The target is a possible transcriptional regulator from Weissella.

Target sequence: MAIENYPKKSITLKNHETADQIASPLANFFKTLSDPTRLRIILAIGTTSLSVNEISTIINMSQSSVSHQLRILRDNHLVISQRFGQHIHYQLTDQHVLTILENSLDHISES

Starting nanobody, numbered sequentially along the chain: DVQLQASGGGSVQAGGSLRLSCVASQNIFSFLFMGWYRQVPGSQRERVALIAGALIKYAGSVEGRFTISRDNAKNSIYLQMNNLKPEDSAVYYCRALDSDSYWGQGTQVTVSS

The two are predicted to dock like this:
């Protein structure tokens, strides 16, 4: 009996695997943003570069709390750090997160 | 209990300037954003200016004429309004948002042609 009547599965699983691969990192990106303290840190940095002490002053939180949150942001590739003399400065990895927050702020503030 | 007090409204001729102030009863560091809104009777309240961390945004109708600023030491935000037009006449409100939204009492701005 011929086996040649088996259905072909040539396309569907590849597209599904691609969608799953995109959805997990994207979900993690938004999960990382879903913290009020981390949002305030990102907005304080903006397009500039700031030390832990400067961020602590701007958002009025302890340096240990700010350092903890900056580690989470760095581990999730939202900020990068650079040593400048005796101090470490943080800046956003790129401007995409700031654009997303700008659009989100427009949505919640236009009511 | 957060209280916001807006002041600085008044009457001015077209082309004139006014500066609005909004003083919070607490440090303003904890707010996600603060902003200025305005309303004419019978219309919805419209956002005029927003400040959130380093981010500042304006309504298109006021861009280039109005400037929002913040003084954390005085727990205050300001709205400098230059080159005022009759269509800028409204009651102006300040707003602050954290987990809740807080509104100041309005201050009237009247611009005569």
């Amino acid at each position: 009996m011929a086996i040649e009547n088996y259905p072909k599965k040539s396309i569907t699983l590849k597209n599904h695997e691609t969608a799953d691969q995109i959805a997990s990192p994207l979900a993690n990106f938004f999960k990382t943003l879903s913290d009020p303290t981390r949002l305030r840190i990102i907005l304080a940095i903006g397009t500039t570069s700031l030390s832990v002490n400067e961020i602590s002053t701007i958002i009025n939180m302890s340096q240990s709390s700010v350092s903890h949150q900056l580690r989470i942001l760095r581990d999730n590739h939202l900020v990068i750090s650079q040593r400048f003399g005796q101090h470490i400065h943080y800046q956003l990895t790129d401007q995409h997160v700031l654009t997303i927050l700008e659009n989100s702020l427009d949505h919640i503030s236009e009511s | 209990d957060v209280q916001l007090q807006a002041s600085g409204g008044g009457s001015v001729q077209a082309g004139g300037s006014l500066r609005l102030s909004c003083v919070a009863s607490q440090n303003i560091f904890s707010f996600l954003f603060m902003g200025w809104y305005r309303q004419v009777p019978g219309s919805q309240r419209e956002r005029v200016a927003l400040i959130a961390g380093a981010l500042i945004k304006y309504a298109g109708s006021v861009e280039g004429r109005f400037t929002i600023s913040r003084d954390n030491a005085k727990n205050s935000i300001y709205l400098q309004m230059n080159n005022l037009k009759p269509e800028d006449s409204a009651v102006y409100y300040c707003r602050a948002l954290d987990s809740d939204s807080y509104w100041g009492q309005g201050t009237q701005v009247t611009v005569s042609s």

All structures and outcomes here are computed, so every effect on binding is a prediction, not a measurement.

## Trial 1: S30Y and R95Y

The starting nanobody is the reference. Its Ser30 in CDR1 grazes target Arg40, and Arg95 in CDR3 hydrogen-bonds to the backbone of target Ser109. The calculation strongly disfavors the pair. Tyr30 still only grazes Arg40, and Tyr95 finds no stable partner. Extra packing elsewhere apparently fails to compensate.

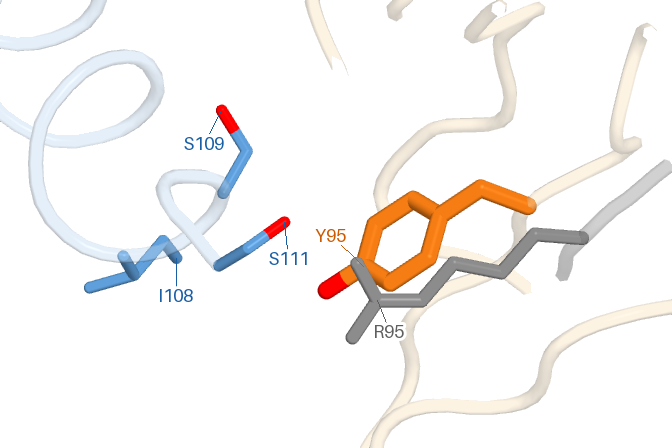
R95Y near target Ile108, Ser109 and Ser111, with the old side chain gray, the new one orange and the target blue. Dashes in these pictures mark polar contacts in a single prediction; the text follows the consensus of the predictions, so the two can differ.

## Trial 2: L32Q and L50I

Binder Leu32 in CDR1 rests against target Leu105, while Leu50 in CDR2 brushes Leu105 and Ser109. The modelled interface deteriorates. Ile50 sits more snugly against both, but Gln32 leaves Leu105 and merely skims target Ile108. A polar amide probably suits this hydrophobic patch poorly.

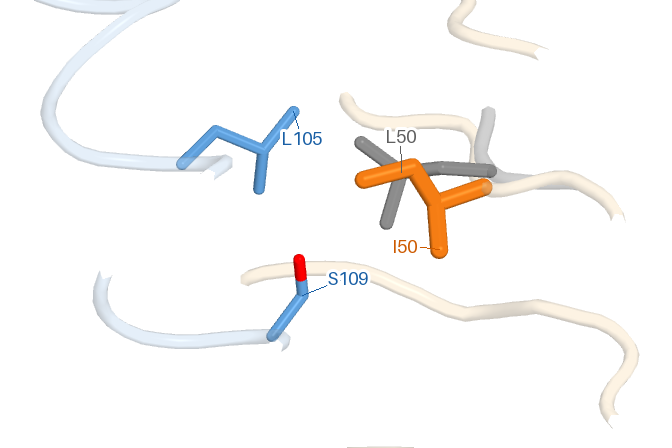
L50I beside target Leu105 and Ser109.

## Trial 3: S30D and A52M

Binder Ser30 grazes target Arg40, and Ala52 in CDR2 lightly meets target Leu43 and Leu105. This variant is expected to be a much weaker binder. Met52 packs against both leucines, but Asp30 forms no salt bridge with Arg40, and binder Phe29 trades target Asn60 for Ile58. The contacts alone don't explain so large a drop.

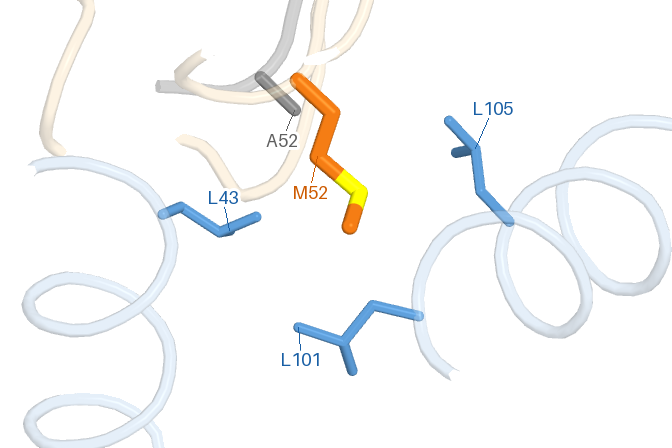
A52M among target Leu43, Leu101 and Leu105.

## Trial 4: L55R and R95Y

Binder Leu55 in CDR2 leans on target Glu102, and Arg95 bonds to the Ser109 backbone. The result is heavily disfavored by the calculation. An arginine near a glutamate sounds attractive, but the complex has no reliable placement, so there are no contacts to interpret.

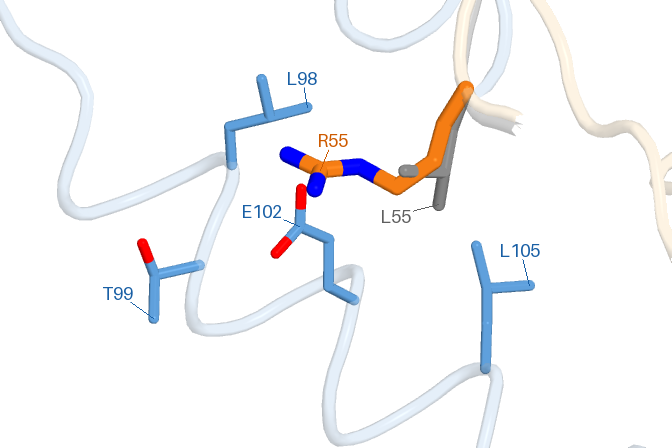
L55R laid onto the reference pose, near target Leu98, Thr99, Glu102 and Leu105.

## Trial 5: F29G and A54D

Binder Phe29 in CDR1 lies against target Ile59 and Asn60. Ala54 in CDR2 shares a backbone-to-backbone hydrogen bond with target Leu43. The modelled interface improves, and this becomes the reference.

Gly29 hydrogen-bonds through its backbone to target Arg40, and binder Asn27 now meets Asn60. Asp54 keeps the Leu43 bond, contacts target Gly46 and hydrogen-bonds to Thr47, including its backbone. Removing the ring may let CDR1 settle differently while aspartate engages the target loop, though the two effects can't be separated.

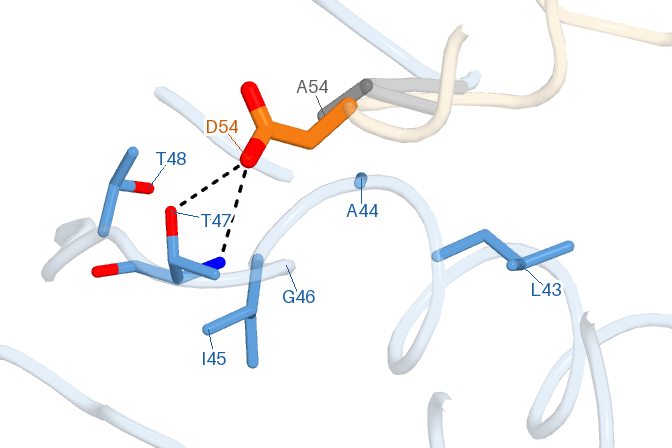
A54D beside the target stretch from Leu43 to Thr48.

## Trial 6: S30N and D54Y

Binder Ser30 skims target Arg40 and Ile59, while Asp54 holds Leu43, Gly46 and Thr47. The calculation favors the new pair, which joins F29G in the reference.

Asn30 hydrogen-bonds to target Asn60. Tyr54 gives up the hydrogen bonds to Thr47 but keeps the backbone link, and packs against target Leu43, Gly46, Thr47 and Leu98. A broad ring plausibly covers this partly hydrophobic surface better than a carboxylate, although Asn30 may share the credit.

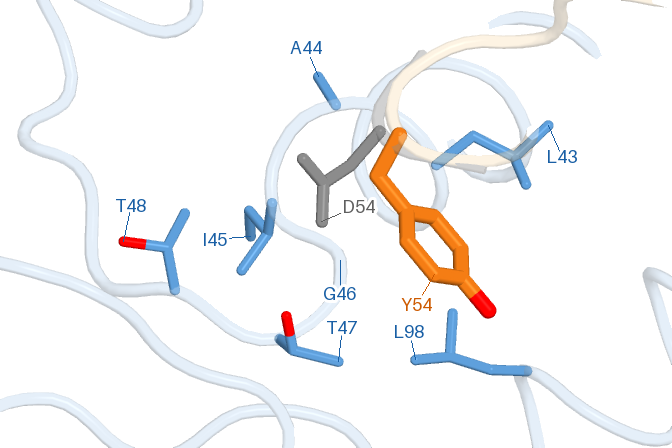
D54Y with target Leu43, Gly46, Thr47 and Leu98.

## Trial 7: N30Y and A52L

Binder Asn30 bonds to target Asn60, and Ala52 sits lightly against target Leu43 and Leu105. A far weaker binder is expected. No trustworthy pose emerges, so losing the amide and crowding position 52 are only possible explanations.

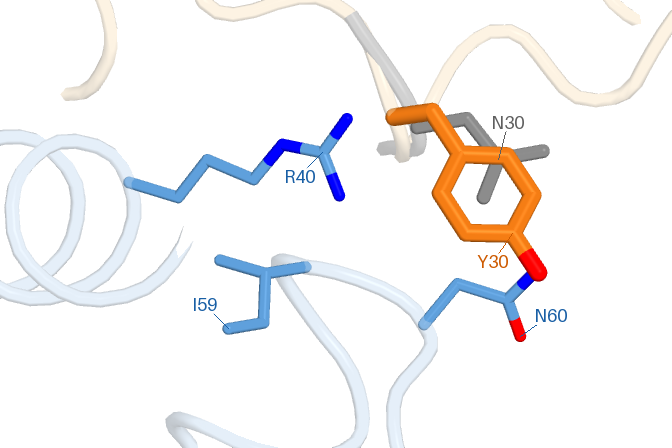
N30Y near target Arg40, Ile59 and Asn60.

## Trial 8: N30E and A52Y

The same binder residues change: Asn30, partner of target Asn60, and Ala52, beside the two leucines. The modelled interface deteriorates sharply. Glu30 preserves the hydrogen bond and Tyr52 presses on target Leu105. However, binder Tyr54 loses its packing on target Leu43, and binder Lys57 loses a salt bridge to target Glu102. The bulky ring may be displacing CDR2.

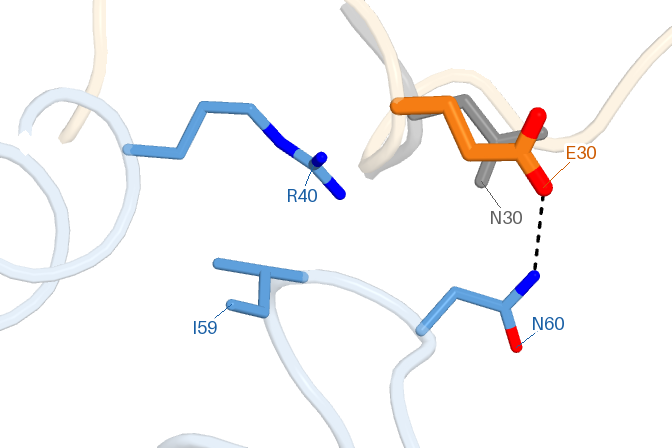
N30E near target Arg40, Ile59 and Asn60.

## Trial 9: G29L and K57G

Binder Gly29 makes its backbone bond to target Arg40, and Lys57 in CDR2 forms salt bridges with target Glu102 and Asp106. These changes are strongly disfavored by the calculation. Leu29 keeps the bond and reaches target Ile58 and Asn60, though the Asn27–Asn60 and Tyr54–Leu43 packing disappears. Gly57 makes no lasting contact, and removing the positive charge facing this acidic patch is likely a major cost.

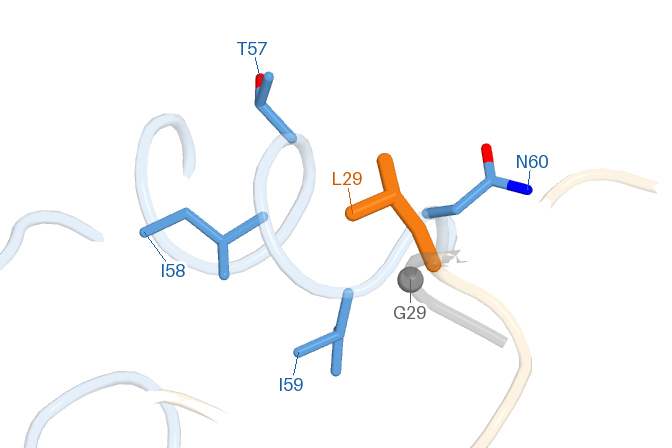
G29L beside target Thr57, Ile58, Ile59 and Asn60.

## Trial 10: N27H and N30Y

Both CDR1 asparagines meet target Asn60, Asn27 by packing and Asn30 by a hydrogen bond. The variant is expected to bind more weakly. His27 maintains the packing, but Tyr30 only brushes target Arg40 and Ile59, so the missing hydrogen bond is the likeliest cause. Since Tyr30 permits a pose here, Leu52 looks more suspect in trial 7.

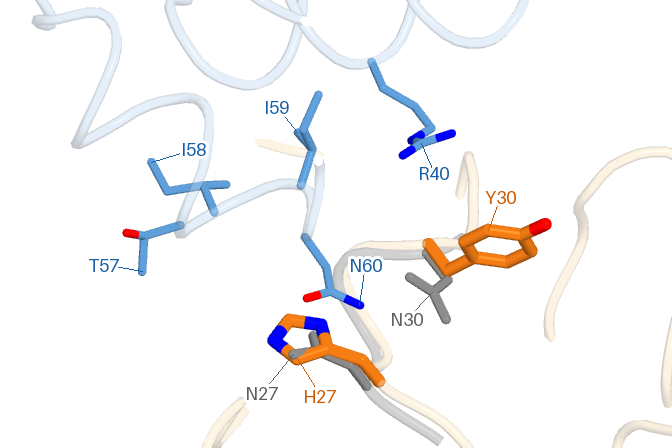
N27H and N30Y around target Arg40, Ile59 and Asn60.

## Trial 11: F33P and Y54H

Binder Phe33 in CDR1 covers target Ile108 and Ser109, and Tyr54 spans Leu43, Gly46, Thr47 and Leu98. The calculation disfavors this by a wide margin and cannot place the nanobody with confidence. Proline removes a ring and constrains the backbone, while histidine is smaller and more polar than tyrosine. Either could contribute.

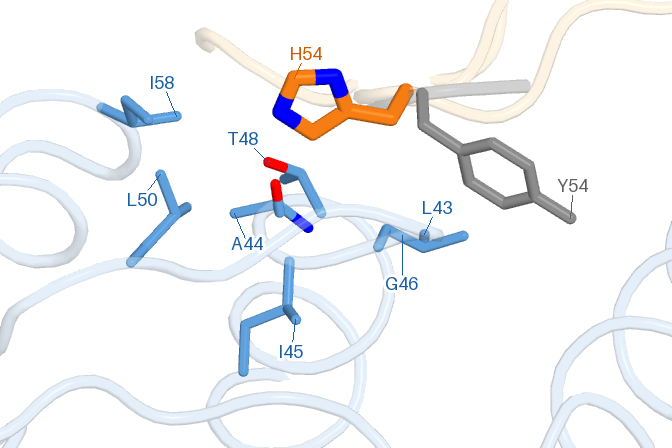
Y54H near target Leu43, Gly46, Leu50 and Ile58.

## Trial 12: L32A and F33Y

Binder Leu32 contacts target Leu105, and Phe33 contacts Ile108 and Ser109. The modelled interface deteriorates badly. Ala32 only grazes target Arg40 and Leu43, Tyr33 shifts from Ile108 to Leu105, and binder Lys57 loses its packing on target Asp106. The backbone bond to Arg40 passes from Gly29 to Asn30. Shrinking the leucine may let the loop slip into a poorer fit.

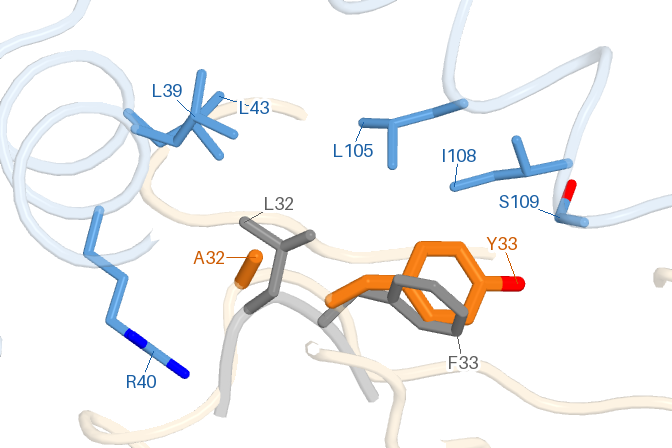
L32A and F33Y among target Arg40, Leu43, Leu105, Ile108 and Ser109.

## Trial 13: N30S and Y54N

Binder Asn30 bonds to target Asn60, and Tyr54 lies across the surface from Leu43 to Leu98. Weaker binding is expected. Ser30 reverts to skimming target Arg40 and Ile59. Asn54 keeps the Leu43 backbone bond and adds one to the backbone of target Ala44, which probably cannot offset the lost ring packing and Asn60 bond.

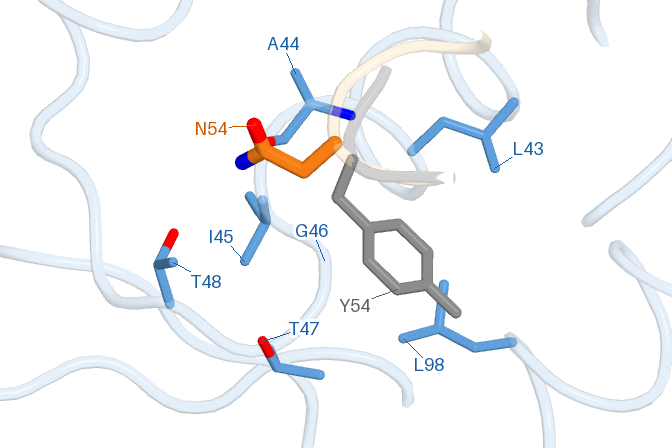
Y54N with target Leu43, Ala44, Thr47 and Leu98.

## Trial 14: L32V and A52D

Binder Leu32 rests on target Leu105, and Ala52 just reaches Leu43 and Leu105. The pair is heavily disfavored by the calculation, and the pose is unreliable. Shortening the leucine while putting a charge against hydrophobic residues is a plausible cause.

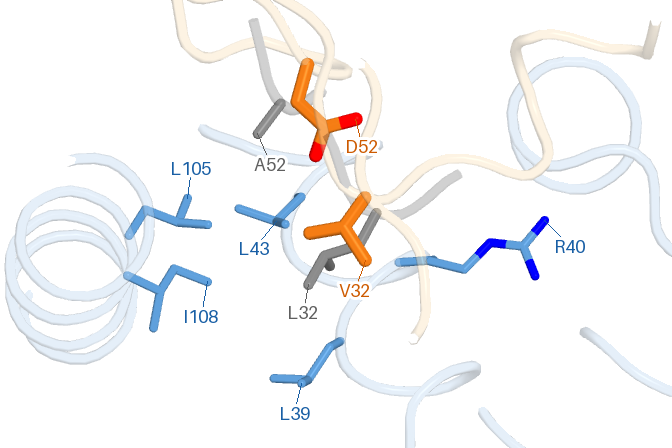
L32V and A52D near target Leu39, Arg40, Leu43, Leu105 and Ile108.

## Trial 15: F31L and R95Y

Binder Phe31 in CDR1 grazes target Arg40, and in this reference Arg95 only brushes target Ile108 and Ser109. The modelled interface deteriorates greatly. Leu31 still grazes Arg40 and Tyr95 has no steady partner, which hardly explains the loss. The original residues might support the nanobody's own loop shapes.

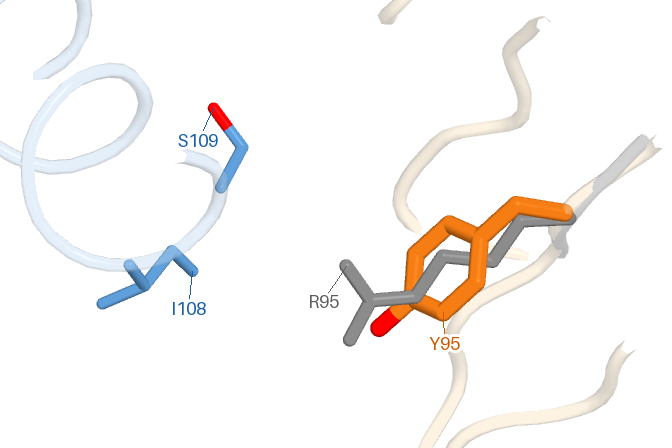
R95Y beside target Ile108 and Ser109.

## Trial 16: F33L and A52W

Binder Phe33 lies on target Ile108 and Ser109, with Ala52 near Leu43 and Leu105. This is expected to be a much weaker binder. Leu33 makes only glancing contact with Leu105 and Ser109. Trp52 packs against Leu105, but the Tyr54–Leu43 packing and Lys57–Glu102 salt bridge vanish as in trial 8, again suggesting crowding.

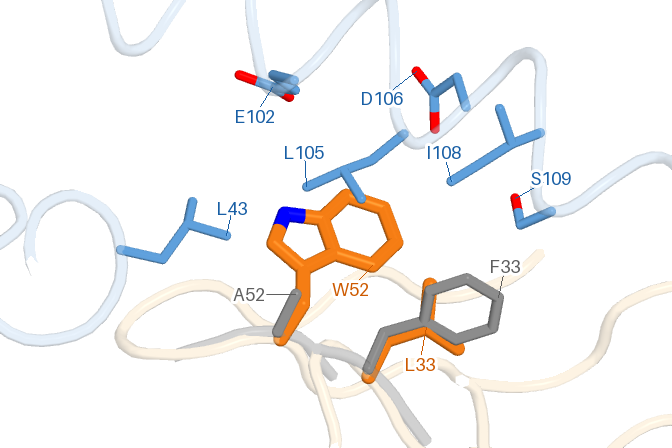
A52W and F33L among target Leu43, Glu102, Leu105, Ile108 and Ser109.

## What the target wants

The best design is the reference from trial 6, carrying F29G, S30N and A54Y. The calculation strongly favors it over the start and models its interface confidently.

Final sequence: DVQLQASGGGSVQAGGSLRLSCVASQNIGNFLFMGWYRQVPGSQRERVALIAGYLIKYAGSVEGRFTISRDNAKNSIYLQMNNLKPEDSAVYYCRALDSDSYWGQGTQVTVSS

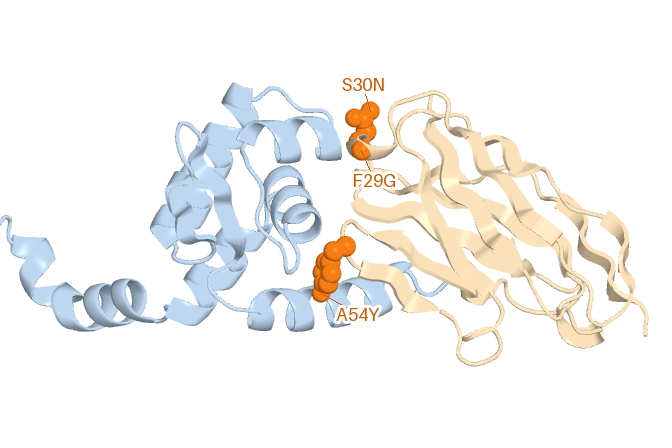
The final complex, with the target pale blue, the binder pale orange and the changed side chains as orange spheres.

Changes always came in pairs, so preferences at single positions are inferences. The predictions favor hydrophobic cover on the target's helices: binder Leu32 on Leu105, and Phe33 on Ile108 and Ser109. They also favor a large aromatic at binder position 54, reaching target Leu43, Gly46, Thr47 and Leu98 while keeping the backbone bond to Leu43.

Positive charge suits the target's acidic patch. Binder Lys57 pairs with Glu102 and Asp106, and framework Arg47 with Asp106, while Leu55 rests on Glu102. Arg47 and framework Tyr37 also hydrogen-bond to target Ser109, though neither was varied. In CDR1, the favored arrangement has the Gly29 backbone bonded to target Arg40, with Asn27 and Asn30 meeting target Asn60.

The predictions argue against enlarging or charging binder Ala52, shortening Leu32 or making it polar, replacing Phe33, removing Lys57, and placing tyrosine at 30 or 95. Added packing often accompanies a poorer outcome here, so check that a new contact leaves the existing ones intact.